# Fitting a nanobody to a Rhodococcus aldehyde dehydrogenase

A tryptophan stands out at this site on aldehyde dehydrogenase from Rhodococcus, its broad ring carried on a strand beside an alanine-rich helix. The binder is a nanobody (VHH) of 125 residues.

Target sequence, possibly a single domain of the enzyme: MELTITGEWKRPLPEDVLHLEVGNYTAIAHDKGDVIEWSAKRGGVEFASGVTDDIVDAQDAAETAIRADNA

Starting binder: QVQLVESGGGSVQAGGSLRLSCAASGTLSSNVQVGWFRQAPGKEREGVAALYKRFGILYYADSVKGRFTVSLDNAKNTVYLQMNSLKPEDTALYYCAASEGEPIPFHIPELYDYWGQGTQVTVSA

Numbering is sequential along each chain and follows no antibody scheme. All structures and changes in binding here are predictions, not measurements.

The binder's CDR2 loop makes most of the starting interface, reaching both the target's strands and its helix. CDR3 also meets the helix, and the binder's framework Lys65 hydrogen-bonds to the backbone of target Glu46. Each round edits the baseline, meaning the best design so far, and every edited residue belongs to the binder.

## CDR2 between strand and helix

Q: Round 1 changes leucine 58 to valine and tyrosine 59 to leucine. Leu58 shares a backbone hydrogen bond with target Ser49, while Tyr59 rests against target Phe47 and Ala48 on the same strand. What happens?

A: The pair is predicted to be very harmful. The binder can no longer be placed reliably, so there are no new contacts to read. Leucine may be a poor substitute for a flat ring, though either edit could be responsible.

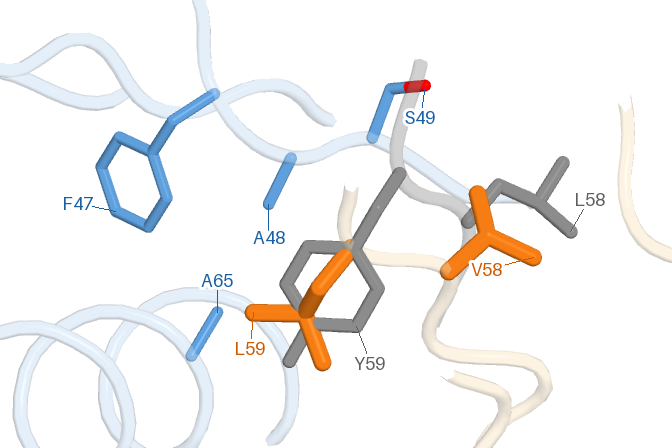
Tyrosine 59 to leucine and leucine 58 to valine, with old side chains gray, new ones orange, and target Phe47, Ala48, Ser49 and Ala65 blue. Only one of the repeated predictions is pictured each time, with dashes for its possible hydrogen bonds; the text goes by what most predictions agree on, which may be fewer bonds.

Q: Round 2 takes phenylalanine 55 to tyrosine and isoleucine 57 to methionine. Phe55 lies on the target helix at Ala61 and Thr64, and Ile57 nestles among target Trp38, Thr64 and Ala65. How does the design fare?

A: These edits are predicted to be severely harmful, leaving no dependable binding arrangement. Flexible methionine may fit the hydrophobic space between strand and helix less snugly than branched isoleucine.

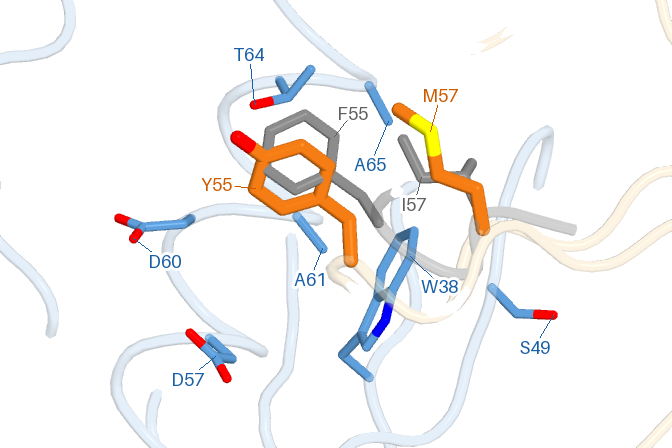
Isoleucine 57 to methionine and phenylalanine 55 to tyrosine, near target Trp38, Ala61, Thr64 and Ala65.

Q: Round 3 changes glycine 56 to glutamine, isoleucine 57 to valine and leucine 58 to methionine. Gly56 grazes target Ser49, Gly50 and Val51, and the other two meet target Trp38 and Ser49, respectively. What follows?

A: The trio is predicted to be highly harmful, and its placement is uncertain. Glutamine could crowd the strand, while valine could leave a gap beside the tryptophan.

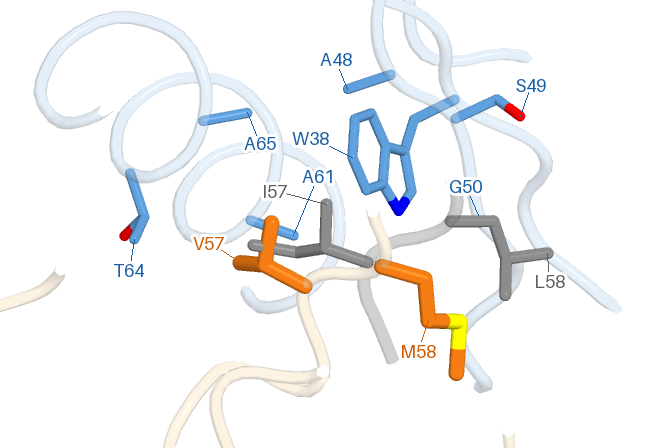
Isoleucine 57 to valine and leucine 58 to methionine, near target Trp38, Ser49, Thr64 and Ala65.

Q: Round 4 combines glycine 56 to leucine, close to target Gly50, with tyrosine 59 to arginine, where the ring covers target Phe47 and Ala48. What is the effect?

A: It is predicted to be very harmful, and no trustworthy complex emerges. Arginine brings charge to a largely nonpolar patch, and leucine may need more room than glycine leaves.

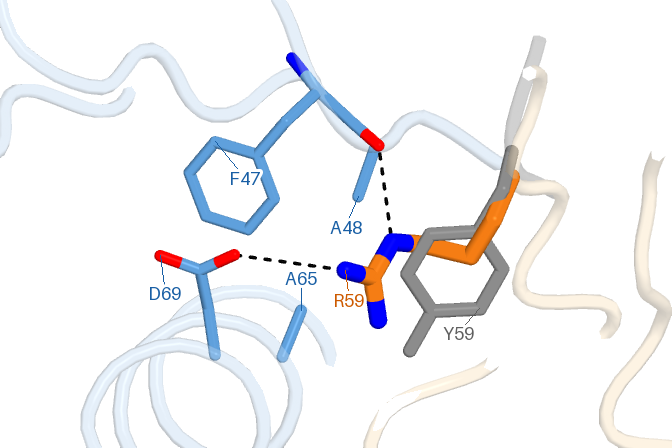
Tyrosine 59 to arginine, beside target Phe47, Ala48, Ala65 and Asp69.

## CDR2 and the surrounding loops

Q: Round 5 changes valine 34 to isoleucine in CDR1 and leucine 111 to lysine in CDR3. Neither original residue touches the target consistently. What results?

A: The edits are predicted to be harmless, with binding about the same, and are not carried forward. The new residues also make no lasting contact, which probably explains the tolerance.

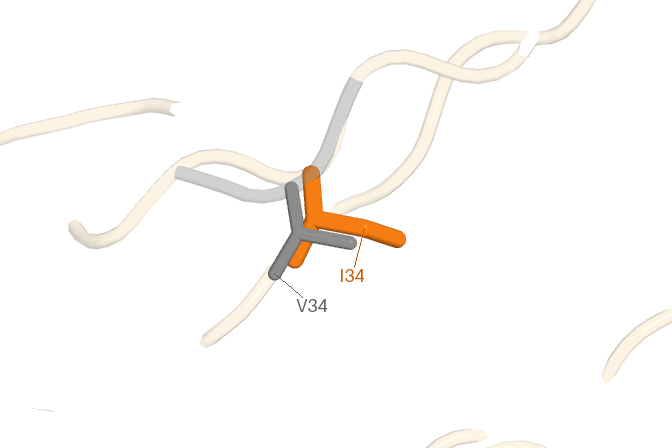
Valine 34 to isoleucine, with no target residue near enough to draw.

Q: Round 6 takes phenylalanine 55 to valine and leucine 58 to isoleucine. The originals meet target Ala61 and Thr64, and the backbone of target Ser49, respectively. How does this compare?

A: The combination is predicted to be strongly harmful and yields no settled placement. Both new side chains branch next to the backbone, which might distort this part of CDR2.

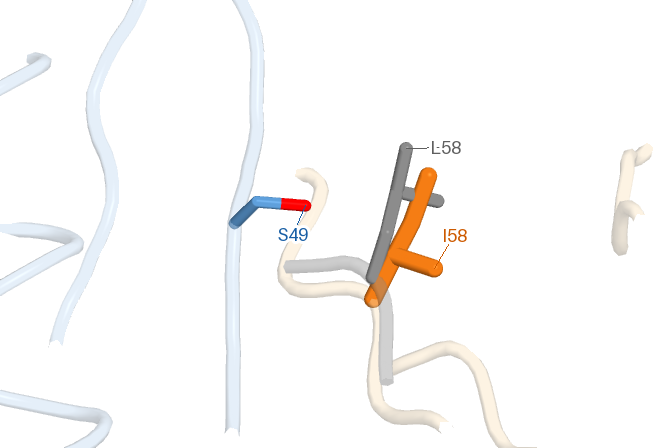
Leucine 58 to isoleucine, next to target Ser49.

## CDR3 and the helix

Q: Round 7 changes proline 105 to glycine and phenylalanine 106 to tyrosine. Pro105 brushes target Ala68, while Phe106 has no regular partner. What happens?

A: This is predicted to be very harmful, and the binder's position becomes unclear. Such sparse contacts do not explain the loss, though trading rigid proline for glycine may loosen CDR3.

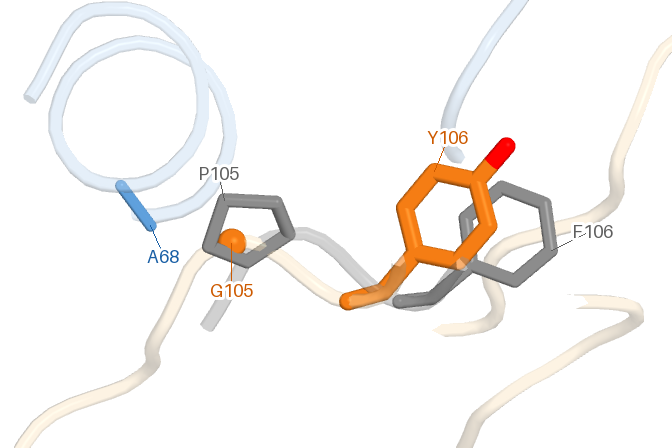
Proline 105 to glycine and phenylalanine 106 to tyrosine, near target Ala68.

Q: Round 8 takes lysine 53 to arginine, proline 103 to isoleucine and phenylalanine 106 to tyrosine. Of these, only Pro103 has a steady contact, with target Thr64. What follows?

A: Together they are predicted to be severely harmful, with no reliable contacts to inspect. Proline may shape the loop against the helix, but Tyr106, shared with round 7, is also a suspect.

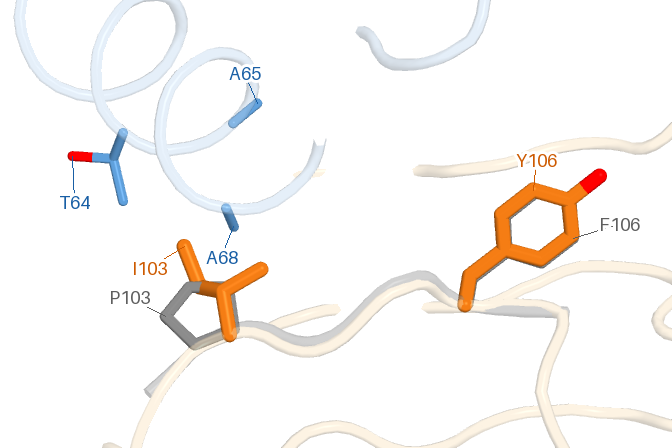
Proline 103 to isoleucine and phenylalanine 106 to tyrosine, overlaid on the baseline pose near target Thr64, Ala65 and Ala68.

## Across the strand and helix

Q: Round 9 pairs tyrosine 59 to valine, at target Phe47 and Ala48, with proline 103 to glutamate, at target Thr64. What is the outcome?

A: The pairing is predicted to be highly harmful, and the complex is poorly defined. Packing on strand and helix may suffer at once.

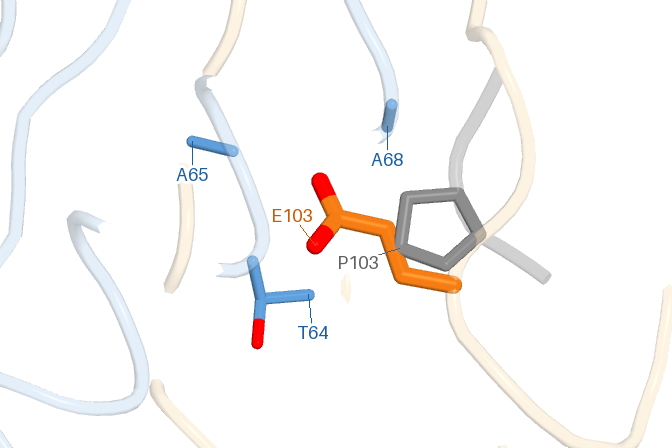
Proline 103 to glutamate, beside target Thr64, Ala65 and Ala68.

Q: Round 10 changes leucine 58 to lysine and proline 105 to threonine. Leu58 bonds to target Ser49, and Pro105 skims target Ala68. How does it go?

A: These edits are predicted to be very harmful, giving no credible placement. Lysine could form the same backbone bond, so the contacts offer no clear explanation.

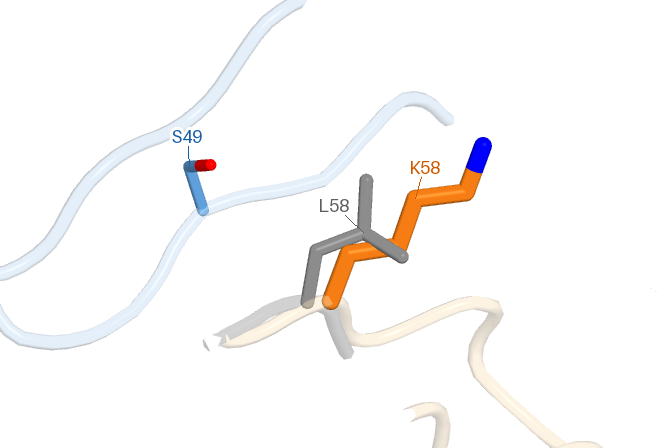
Leucine 58 to lysine, next to target Ser49.

Q: Round 11 takes isoleucine 57 to asparagine and proline 103 to tyrosine. Both originals touch target Thr64, and Ile57 also meets target Trp38 and Ala65. What results?

A: The change is predicted to be strongly harmful, and the binding arrangement is unresolved. Burying asparagine's polar amide beside the tryptophan is probably costly, although tyrosine's bulk may contribute.

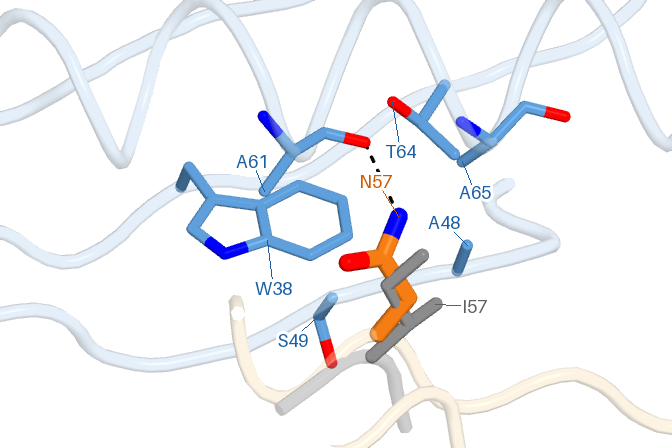
Isoleucine 57 to asparagine, among target Trp38, Ala61, Thr64 and Ala65.

Q: Round 12 changes leucine 58 to asparagine and tyrosine 59 to serine, where the binder runs along target Phe47, Ala48 and Ser49. What is the effect?

A: It is predicted to be very harmful, without a dependable complex. Serine is probably too small and polar to cover the surface under the ring.

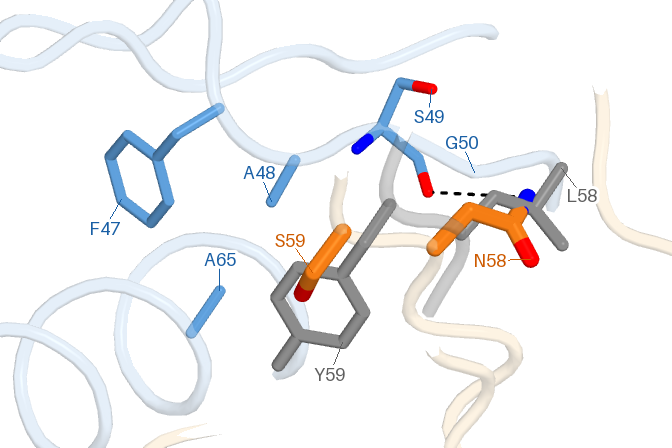
Leucine 58 to asparagine and tyrosine 59 to serine, along target Phe47, Ala48 and Ser49.

## The outskirts of CDR3

Q: Round 13 takes glutamate 102 to serine and leucine 111 to glutamate. Neither original keeps a contact with the target. What happens?

A: The pair is predicted to be harmful, though less so than the earlier losses. Placement is uncertain, and direct contacts do not explain why. The starting design remains the baseline.

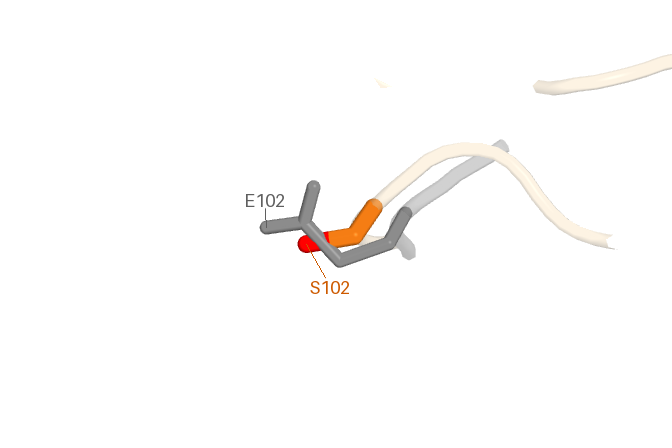
Glutamate 102 to serine, with no target residue near enough to draw.

## CDR2 and CDR3 along the helix

Q: Round 14 changes phenylalanine 55 to serine and tyrosine 59 to phenylalanine. Phe55 covers target Ala61 and Thr64, and Tyr59 covers target Phe47 and Ala48. How does the design fare?

A: The edits are predicted to be helpful, and both enter the baseline. Ser55 only grazes target Ala61, while Phe59 keeps the strand contacts and adds target Ala65. Binder Tyr60 gains a backbone hydrogen bond with target Phe47, and binder Asp62 meets target Val45, although binder Lys65 loses its bond to target Glu46. Removing the hydroxyl may let the ring settle toward the helix and extend the strand pairing, but neither edit is tested alone.

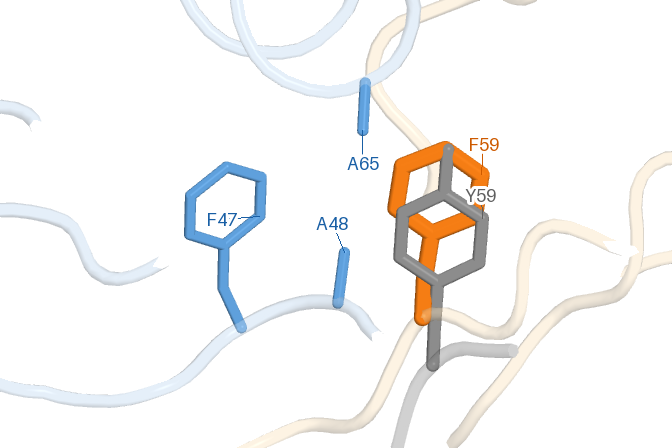
Tyrosine 59 to phenylalanine, beside target Phe47, Ala48 and Ala65.

Q: Round 15 takes leucine 58 to glycine, phenylalanine 59 to tryptophan and isoleucine 104 to glycine. Leu58 bonds to target Ser49, Phe59 lies against target Phe47, Ala48 and Ala65, and Ile104 brushes target Ala68. What follows?

A: This set is predicted to be helpful and becomes the baseline. Gly58 keeps the backbone bond, which needs no side chain, and Gly104 still brushes target Ala68. Trp59 retains the ring's contacts, reaches target Ala68 and hydrogen-bonds to the backbone of target Ala65. Binder Asp62 parts from target Val45. Tryptophan's larger ring and NH donor plausibly suit a helix whose small alanines leave its backbone accessible, though the credit belongs to the set.

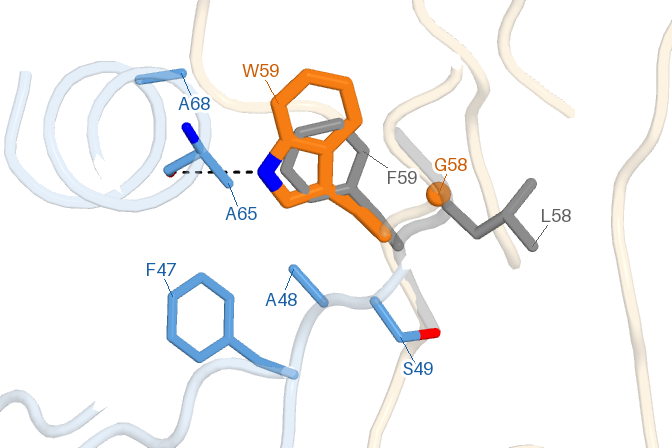
Phenylalanine 59 to tryptophan and leucine 58 to glycine, with target Phe47, Ala48, Ser49, Ala65 and Ala68.

Q: Round 16 changes glycine 56 to asparagine, isoleucine 57 to aspartate and glycine 104 to asparagine. Gly56 skims target Ser49 and Gly50, Ile57 sits among target Trp38, Ala61, Thr64 and Ala65, and Gly104 grazes target Ala68. What results?

A: The trio is predicted to be severely harmful, and the binder cannot be located reliably. A likely cause is aspartate's charge in a hydrophobic recess, perhaps with crowding at binder position 56.

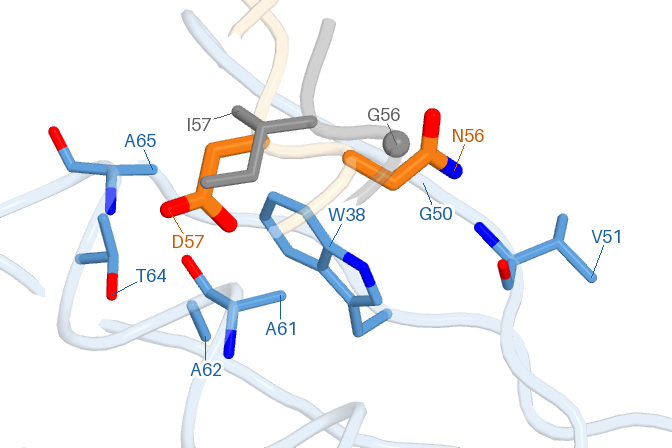
Isoleucine 57 to aspartate and glycine 56 to asparagine, overlaid on the baseline pose near target Trp38, Gly50, Ala61 and Thr64.

Q: Round 17 takes glycine 58 to valine and proline 105 to tryptophan. Gly58 pairs with target Ser49, and Pro105 now rests on target Ala71. How does this compare?

A: It is predicted to be very harmful, with no convincing complex. Losing proline may reshape CDR3, and valine, as in round 1, may sit poorly in CDR2.

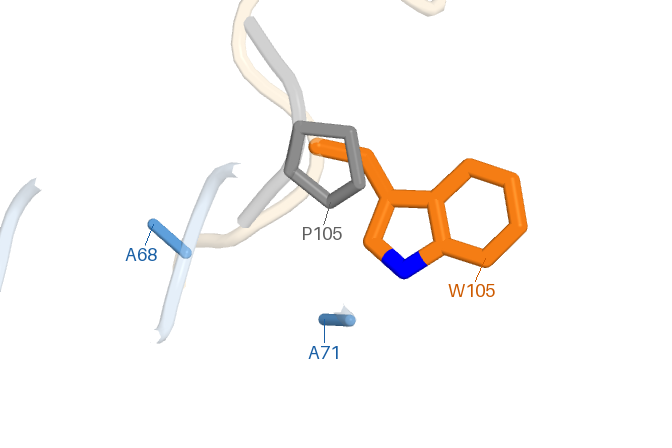
Proline 105 to tryptophan, overlaid on the baseline pose beside target Ala68 and Ala71.

Q: Round 18 changes serine 55 to lysine and glycine 104 to histidine. The originals make only glancing contact with target Ala61 and Ala68, respectively. What is the outcome?

A: The pair is predicted to be helpful, and both edits are kept. Lys55 lies along target Asp60 and Thr64, forming a salt bridge with the first and a hydrogen bond with the second. His104 only grazes target Ala68. Lysine's long chain and positive tip seem well matched to this polar patch, although histidine's share cannot be separated.

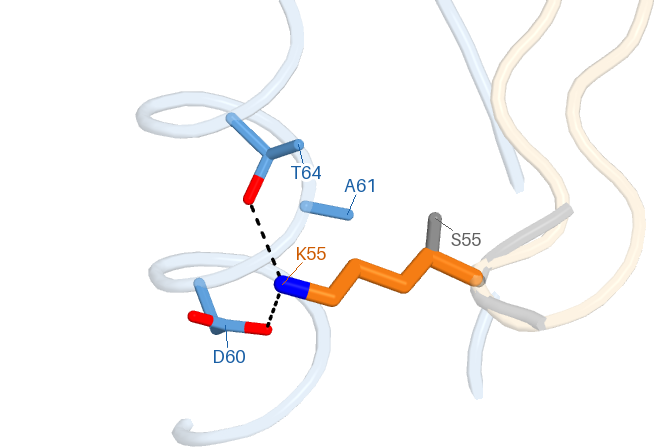
Serine 55 to lysine, beside target Asp60, Ala61 and Thr64.

## The whole interface

The best design carries the edits of rounds 14, 15 and 18, ending with Lys55, Gly58, Trp59 and His104. It is predicted to bind far better than the start, with moderate confidence in the modelled interface.

Final binder: QVQLVESGGGSVQAGGSLRLSCAASGTLSSNVQVGWFRQAPGKEREGVAALYKRKGIGWYADSVKGRFTVSLDNAKNTVYLQMNSLKPEDTALYYCAASEGEPHPFHIPELYDYWGQGTQVTVSA

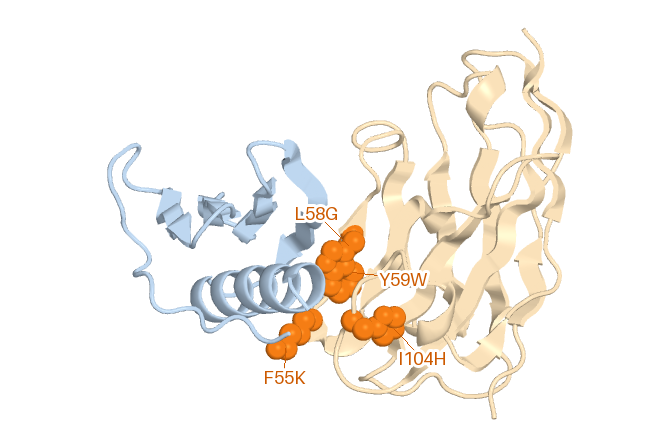
The final complex, with the target pale blue, the binder pale orange and side chains that differ from the start as orange spheres.

The predictions favor a binder that pairs its backbone with the target's strand while its side chains cover the helix. Binder Gly58 and Tyr60 supply the pairing, with target Ser49 and Phe47. At the center, binder position 57 favors hydrophobic isoleucine against target Trp38, and position 59 favors an aromatic ring, with tryptophan in the best design. At the edges, binder Lys55 and Lys65 form salt bridges with target Asp60 and Glu46, while binder Pro103 and Pro105 rest on target Thr64 and Ala71.

The predictions argue against adding a side chain at binder Gly56, replacing Ile57, putting a nonaromatic residue at 59 or removing either of those prolines. At binder position 58, only leucine and glycine appear in favored designs. Because every round combines edits, each of these preferences is an inference from the overall pattern.